# Substitutions in a nanobody directed at a Klebsiella DUF3304 domain-containing protein

The starting design was a 112-residue nanobody (VHH) modelled against a DUF3304 domain-containing protein from Klebsiella. All structures and changes in binding described here came from computation, not experiment. Residues were numbered sequentially along each chain, without an antibody numbering scheme.

Target sequence: DGMSGADLNLYNHGPDAIVSVQANGYGGPGANSSGGGGGFCCVMVPDVWRPGLTAKITWTSDPNAWIDPKHIPDDHASHYQRHGPITVPIERWEKGQGCGFDVHIFPCDKVRIVRSCIPPGQPGYPVPQSPPDWKQRAQKILIK

Starting nanobody: EVQLVESGGGLVQAGGSLRLSCVASGISIRKRSLAWYRQPPGNERDWVATIGKELEFYADSVKGRFTVSRDNAKNTLYLQMNSLEPEDTATYYCWDRRSHIWGQGTLVTVSS

Folding the sequences together gives this model.
Amino acid sequence: DGMSGADLNLYNHGPDAIVSVQANGYGGPGANSSGGGGGFCCVMVPDVWRPGLTAKITWTSDPNAWIDPKHIPDDHASHYQRHGPITVPIERWEKGQGCGFDVHIFPCDKVRIVRSCIPPGQPGYPVPQSPPDWKQRAQKILIK
Amino acid sequence: EVQLVESGGGLVQAGGSLRLSCVASGISIRKRSLAWYRQPPGNERDWVATIGKELEFYADSVKGRFTVSRDNAKNTLYLQMNSLEPEDTATYYCWDRRSHIWGQGTLVTVSS
Repeated sequence: DGMSGADLNLYNHGPDAIVSVQANGYGGPGANSSGGGGGFCCVMVPDVWRPGLTAKITWTSDPNAWIDPKHIPDDHASHYQRHGPITVPIERWEKGQGCGFDVHIFPCDKVRIVRSCIPPGQPGYPVPQSPPDWKQRAQKILIK
Repeated sequence: EVQLVESGGGLVQAGGSLRLSCVASGISIRKRSLAWYRQPPGNERDWVATIGKELEFYADSVKGRFTVSRDNAKNTLYLQMNSLEPEDTATYYCWDRRSHIWGQGTLVTVSS
């Protein structure tokens, strides 16, 4: 049945650190503000896009910390804020562009999910341009 | 343990060619999304090319000059660089999207 595992990546456009994300129950990485990349394998996704594809997204933020995504404290949580679950459409990707599963989180709990073999910041990437690499500080991104 | 080792960098005159290799161990590169990035001196890493299962994708600055490919039997990713220009001078890295592992890099210097 045309399903494959995709690397779950997180890109954080908001001001707070994100300590963890899940898509359909599959765990993914954290990301500091303006940070991202570094995926966890794997969320199961159809090989071919079709209308109505969604994923349930949950995440936990930490408004008081700048964290190393590889060394997130495992249970220190009294200031953590939980978000979701929210059902988010998986945006259409062109055939052959299914290299990852990119969850973009913006202020006010706005979330976009895209798949692309082209990285953020390059022409053709579906999410509007931030600074040229994923480690630069987030810019406000108009979500409409 | 995932390791990526780049080789093939060196000094080349403008207009010349080089072929870079990235040998992977601890993973199979078959059907895996891998990429080449480069870091010019004093600058951030820039994306160069991505190889997916069936298609390759290139930054506008290298389109038509660079070709990414893989040899599954040798577990090796290649970057063929033609028509090199001085602005191609950089340390070139291969990158595995799944593990977020980078190689150590190989320096390419293009002289006029």

The nanobody sat on target loops rich in glycine and cysteine. In CDR2, Thr50 hydrogen-bonded to the backbone of target Cys117, Leu55 lay against target Gly96, and Phe57 met target Gln97, Cys117 and Ile118. Framework Trp47 covered target Ile118, Pro119 and Gln122, while Ser33 of CDR1 touched target Cys99. In CDR3, Arg97, Arg98 and His100 rested on target Cys99, Cys41 and Gly38, respectively.

Each mutant was made from, and compared with, the best design up to that point, termed the parent sequence.

## Mutant 1

This mutant carried tryptophan in place of Arg97, a CDR3 residue that lay against target Cys99 and formed a salt bridge with target Asp102. The substitution was predicted to help binding, and the mutant became the parent sequence. Trp97 gave up the salt bridge but contacted both Cys99 and Cys117 of the target. In this setting, a broad ring against nonpolar cysteines may have outweighed the lost charge pair.

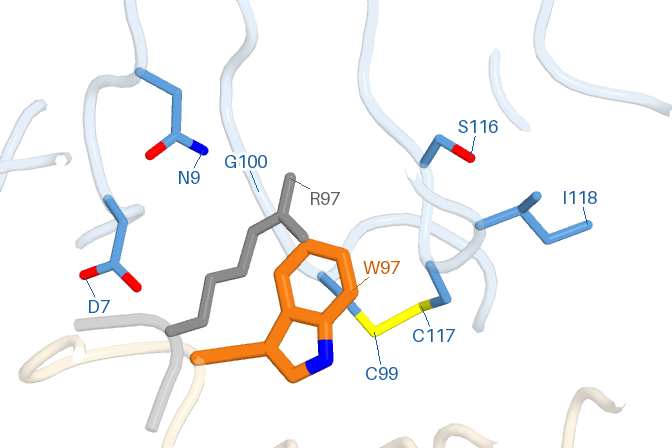
Tryptophan in place of Arg97 near target Asp7, Cys99 and Cys117, with the old side chain gray, the new one orange and target residues blue. In every panel, a dashed line is a polar contact in that particular model; only those that persist from model to model count as bonds in the text.

## Mutant 2

Methionine was introduced in place of Gly52, which sat in CDR2 and only grazed target Cys99. The substitution was computed to be strongly affinity-reducing. No reliable binding pose emerged, so the cause was uncertain, although the loop in this parent may have had difficulty accommodating a long side chain.

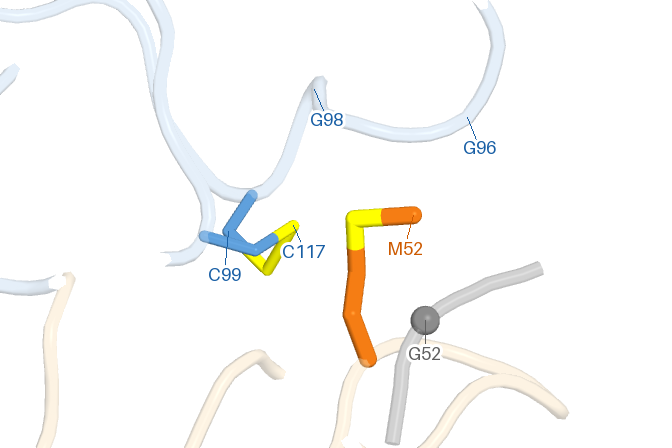
Methionine in place of Gly52, with target Gly96, Gly98, Cys99 and Cys117.

## Mutant 3

Tyrosine stood in place of Phe57, whose CDR2 ring rested on target Gln97, Cys117 and Ile118. This variant was predicted to be a far weaker binder than the parent sequence, and it could not be placed on the target with confidence. Tyrosine adds only a hydroxyl, which may have been crowded or left without a partner on this partly nonpolar patch.

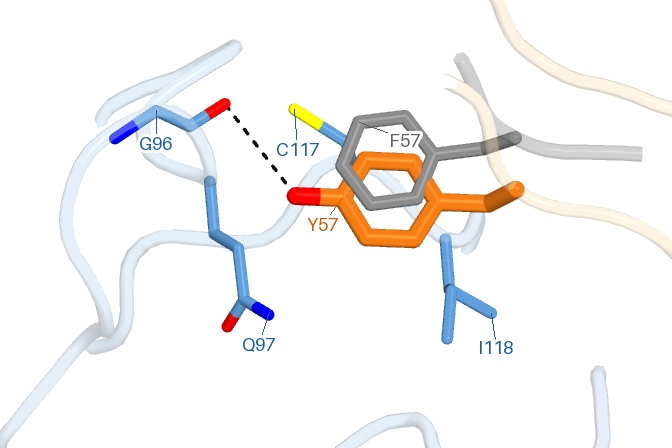
Tyrosine in place of Phe57, with target Gln97, Cys117 and Ile118.

## Mutant 4

This mutant had tyrosine in place of Gly52, the CDR2 residue that brushed target Cys99. In the model, the substitution seemed to hurt binding severely, leaving no dependable pose. As with methionine, added bulk may have suited this version of the loop poorly.

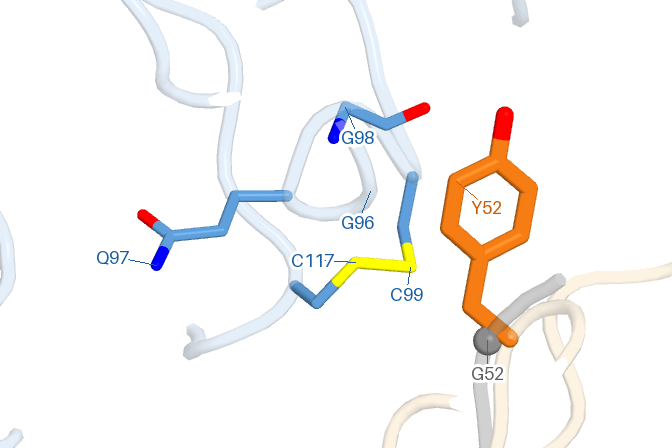
Tyrosine in place of Gly52, laid onto the earlier design's pose beside target Gly96, Cys99 and Cys117.

## Mutant 5

Tyrosine was placed at position 98 of CDR3, where arginine had leaned on target Cys41. The substitution was predicted to be affinity-reducing. Tyr98 kept that contact and also reached target Cys42, so the contacts did not explain the decline. Loss of positive charge in the neighborhood of target Asp7 was one possibility.

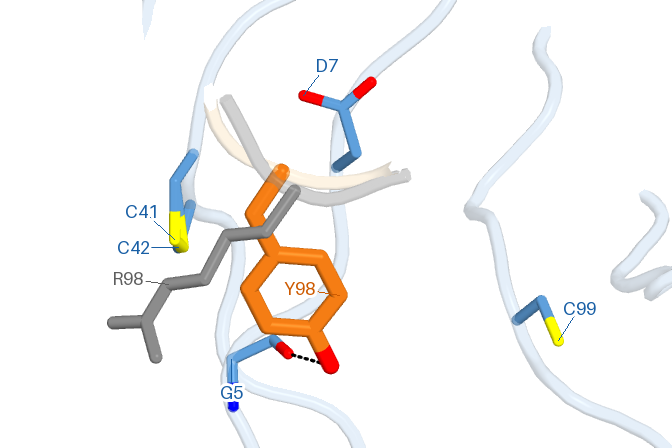
Tyrosine in place of Arg98, with target Asp7, Cys41 and Cys42.

## Mutant 6

This mutant carried tyrosine in place of Lys53, a CDR2 residue in marginal contact with target Ser4 and Asp47. It was modelled as a much weaker binder than the parent sequence and had no well-defined pose. Such light contacts hardly accounted for the effect, though lysine may have offered a longer-range attraction to the aspartate.

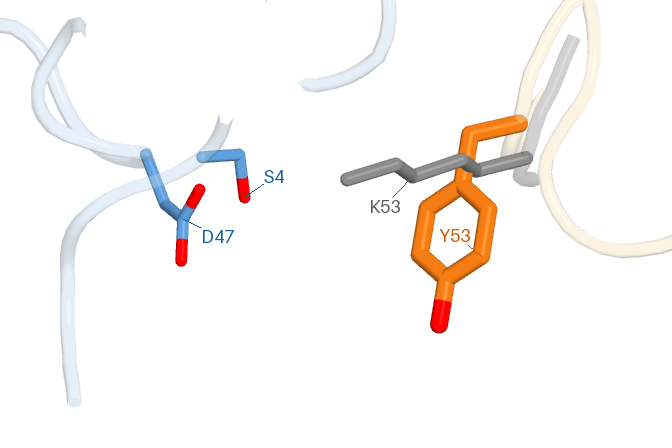
Tyrosine in place of Lys53, with target Ser4 and Asp47.

## Mutant 7

This mutant combined asparagine in place of Gly52, methionine in place of Phe57 and tyrosine in place of Arg98. On the target, Gly52 had skimmed Cys99, Phe57 had covered Gln97, Cys117 and Ile118, and Arg98 had touched Cys41. Together the substitutions were predicted to hurt binding greatly, and no credible pose was found. Tyr98 had been unfavorable alone, but the shares of the other substitutions could not be separated.

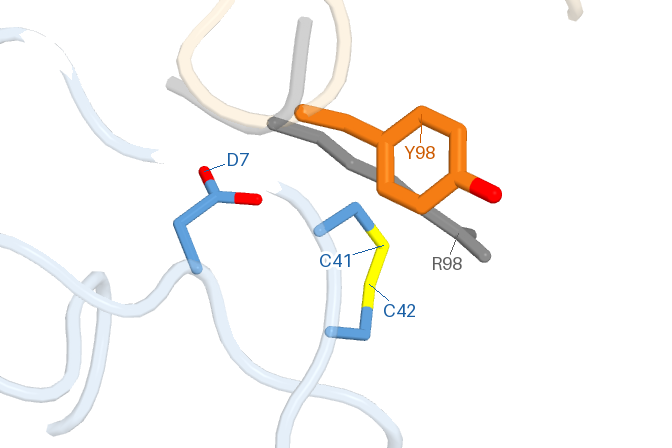
Tyrosine in place of Arg98, laid onto the earlier design's pose beside target Asp7, Cys41 and Cys42.

## Mutant 8

Here glycine stood in place of Lys31, asparagine in place of Gly52 and phenylalanine in place of Leu55. Lys31 of CDR1 had made no persistent target contact, while in CDR2 Gly52 had grazed target Cys99 and Leu55 had rested on target Gly96. The combination was computed to be affinity-enhancing and became the parent sequence.

Asn52 hydrogen-bonded to the backbone of target Gly96 and lay against target Cys99 and Cys117. Phe55 spanned target Lys95 and Gly96, binder Phe57 also reached Gly96, and Gly31 made no lasting contact. Glycine leaves its backbone accessible to amides and flat rings, which may have favored this arrangement, but this mutant alone could not assign the credit.

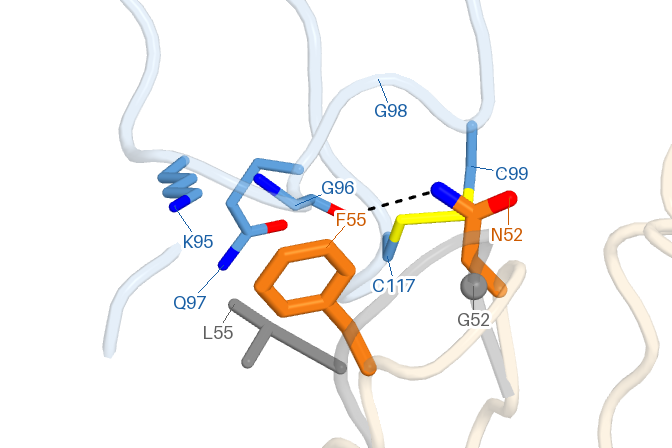
Asparagine in place of Gly52 and phenylalanine in place of Leu55, with target Lys95, Gly96, Cys99 and Cys117.

## Mutant 9

Arginine was introduced in place of Thr50, the CDR2 residue that sat against target Cys117 and hydrogen-bonded to its backbone. The variant was expected to bind far more weakly than the parent sequence, and its placement was unreliable. A long, charged side chain probably could not reproduce threonine's short-range fit.

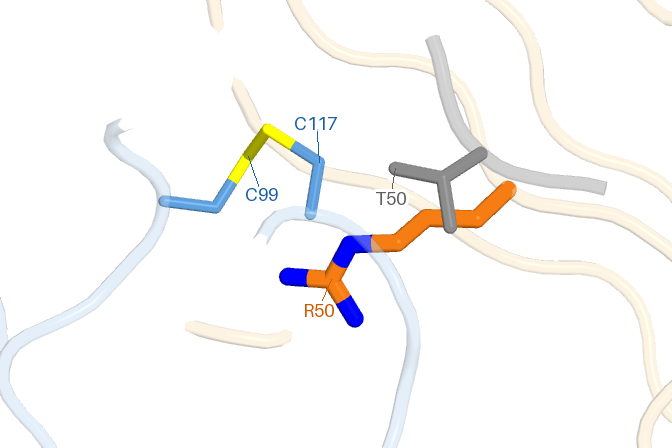
Arginine in place of Thr50, with target Cys99 and Cys117.

## Mutant 10

This mutant had tyrosine in place of Asn52, which bonded to the backbone of target Gly96 and touched target Cys99 and Cys117. The substitution appeared to hurt predicted binding. Tyr52 contacted target Gly96, Gly98, Cys99 and Cys117 but lacked the hydrogen bond, which wider contact apparently did not replace. Unlike in mutant 4, a pose was retained, suggesting that tolerance of bulk here depended on the surrounding binder residues.

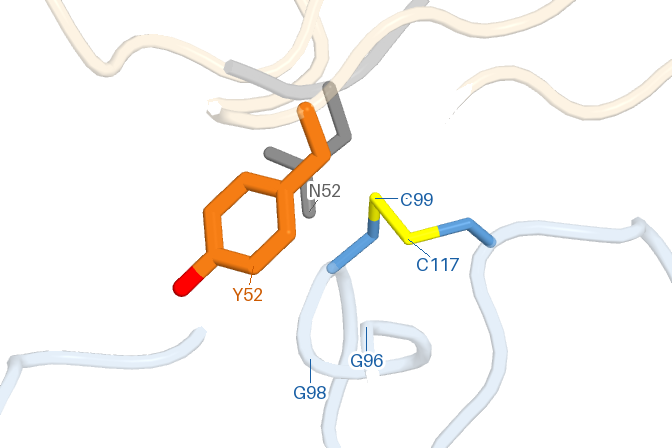
Tyrosine in place of Asn52, with target Gly96, Gly98, Cys99 and Cys117.

## Mutant 11

This mutant carried lysine in place of Ser33, serine in place of Asn52 and tyrosine in place of Phe57. On the target, Ser33 had touched Cys99, Asn52 had bonded to Gly96 while contacting Cys99 and Cys117, and Phe57 had covered Gly96, Gln97, Cys117 and Ile118. The set was predicted to be sharply affinity-reducing and yielded no trustworthy pose. Tyr57 might have sufficed, given mutant 3, but the effects were not isolated.

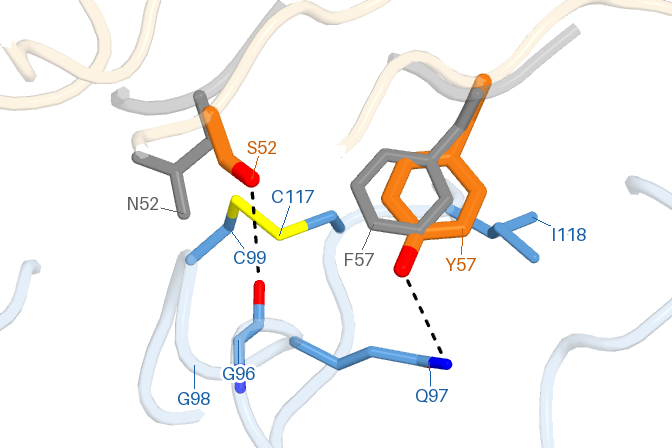
Serine in place of Asn52 and tyrosine in place of Phe57, with target Gly96, Gln97, Cys99, Cys117 and Ile118.

## Mutant 12

Arginine was restored in place of Trp97, whose ring lay on target Cys99 and Cys117. This variant was modelled as a stronger binder than the parent sequence and succeeded it. Arg97 contacted target Asp7 and Cys99 without its original salt bridge, and binder Ser33 lost touch with Cys99. The reversal of mutant 1 suggested a dependence on context: with Asn52 now covering the cysteines, the ring may have mattered less than a positive side chain near an aspartate.

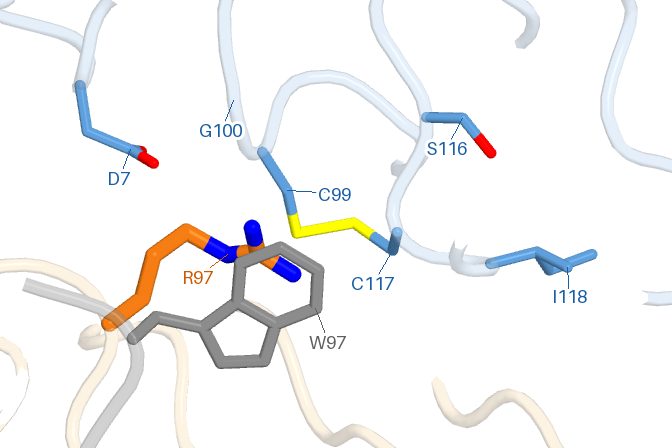
Arginine in place of Trp97, with target Asp7, Cys99 and Cys117.

## Mutant 13

Glutamate stood in place of Thr50, the CDR2 hydrogen-bonding partner of the target Cys117 backbone. The substitution was predicted to hurt binding badly, and no convincing pose remained. With both charges now disfavored, the site seemed to call for a small, neutral, polar residue.

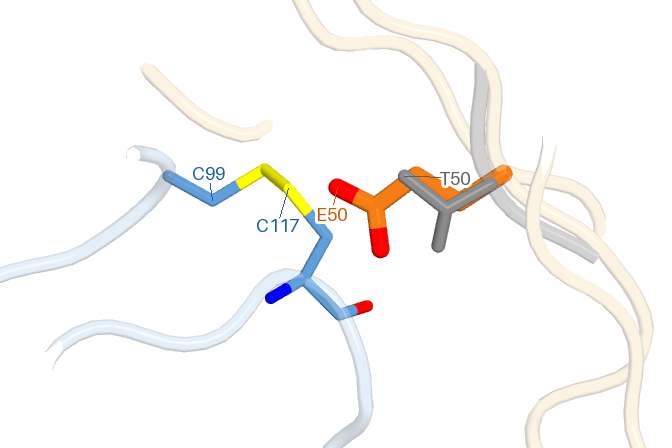
Glutamate in place of Thr50, laid onto the earlier design's pose beside target Cys99 and Cys117.

## Mutant 14

Leucine was returned in place of Phe55, which lay across target Lys95 and Gly96. The reversion was computed to be strongly affinity-reducing and left the pose unresolved. This isolated a contribution from Phe55 in this parent, plausibly because a flat ring covered the lysine chain and glycine backbone better than branched leucine.

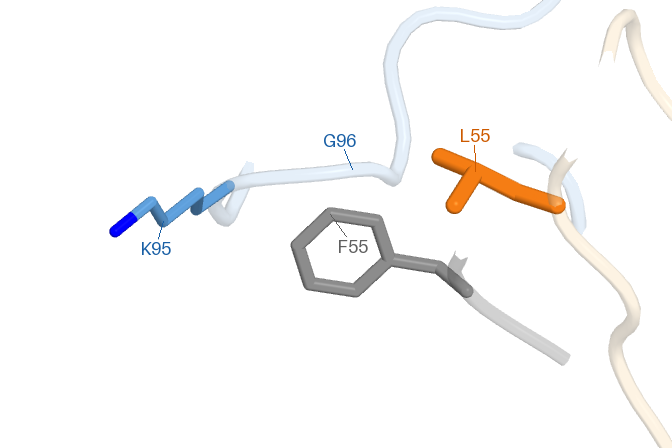
Leucine in place of Phe55, with target Lys95 and Gly96.

## Mutant 15

This mutant had arginine in place of Asn52, the residue bonded to target Gly96 and resting on target Cys99 and Cys117. It was predicted to be a weaker binder than the parent sequence. Arg52 kept the cysteine contacts but touched target Gly98 and bonded to that backbone instead. The Gly96 bond, or asparagine's compact shape, apparently suited the site better.

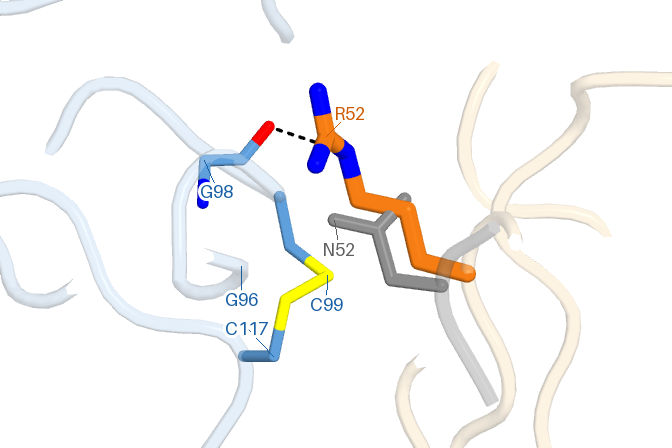
Arginine in place of Asn52, with target Gly96, Gly98, Cys99 and Cys117.

## Mutant 16

This mutant combined glycine in place of Asn52, tyrosine in place of Phe57 and asparagine in place of His100. The CDR2 pair had covered target Gly96, Gln97, Cys99, Cys117 and Ile118, with Asn52 bonded to Gly96. His100 of CDR3 had touched target Gly38 and Gly39, bonding to the latter's backbone. The substitutions were predicted to hurt binding heavily, and no pose could be trusted. Tyr57 was again a suspect, while the effect of Asn100 remained unknown.

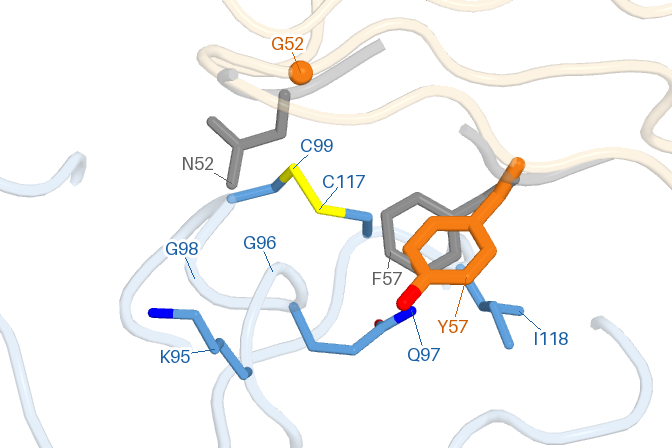
Glycine in place of Asn52 and tyrosine in place of Phe57, with target Gly96, Gln97, Cys99, Cys117 and Ile118.

## Mutant 17

Glycine alone was introduced in place of Asn52, which bonded to target Gly96 and contacted target Cys99 and Cys117. The reversion was computed to be greatly affinity-reducing. Gly52 merely brushed Cys99, and other contacts shifted. Binder Ser33 and Tyr37 met target Cys99 and Pro119, respectively, Arg97 exchanged target Asp7 for a salt bridge with target Asp102, and His100 lost its bond to target Gly39. Asn52 therefore seemed to help position the wider interface.

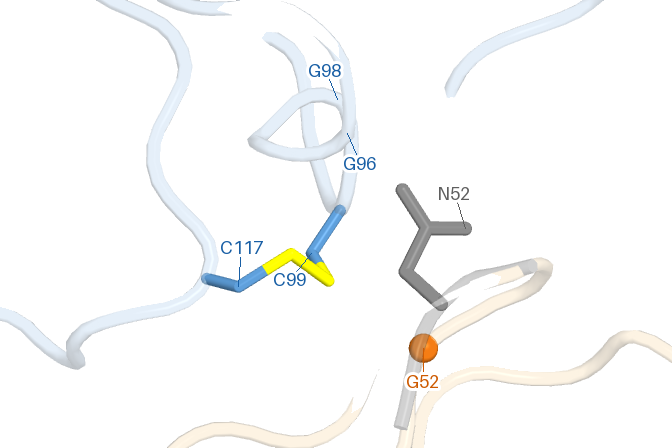
Glycine in place of Asn52, with target Gly96, Gly98, Cys99 and Cys117.

## The best design and the target's preferences

The best design was mutant 12, which differed from the start by Gly31, Asn52 and Phe55. It was predicted to bind far better than the starting nanobody, although its interface was modelled with only moderate confidence.

Final nanobody: EVQLVESGGGLVQAGGSLRLSCVASGISIRGRSLAWYRQPPGNERDWVATINKEFEFYADSVKGRFTVSRDNAKNTLYLQMNSLEPEDTATYYCWDRRSHIWGQGTLVTVSS

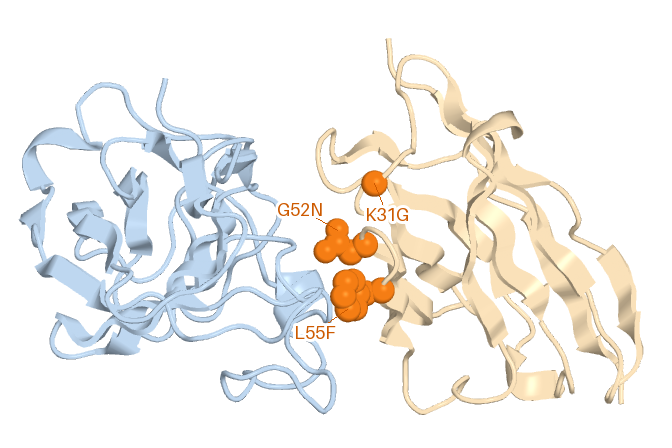
The whole final complex, with the target pale blue, the binder pale orange and side chains differing from the start as orange spheres.

The predictions favored a CDR2 that paired compact polar side chains with target backbone: Thr50 with Cys117, and Asn52 with Gly96. They also favored phenylalanine at binder position 55, over target Lys95 and Gly96, and at position 57, against target Gly96, Gln97, Cys117 and Ile118. In CDR3, arginine was preferred at position 98 beside target Cys41 and, in the later background, at position 97 beside target Asp7 and Cys99. Binder Trp47 covered target Ile118, Pro119 and Gln122, and His100 bonded to target Gly39, but neither was varied alone, and nor was Gly31.

The predictions argued against charge at binder position 50, glycine or large side chains at 52, a return to leucine at 55, and tyrosine at 53, 57 or 98. Overall, they favored a close fit to this target's exposed loop backbone over simply touching more of its surface.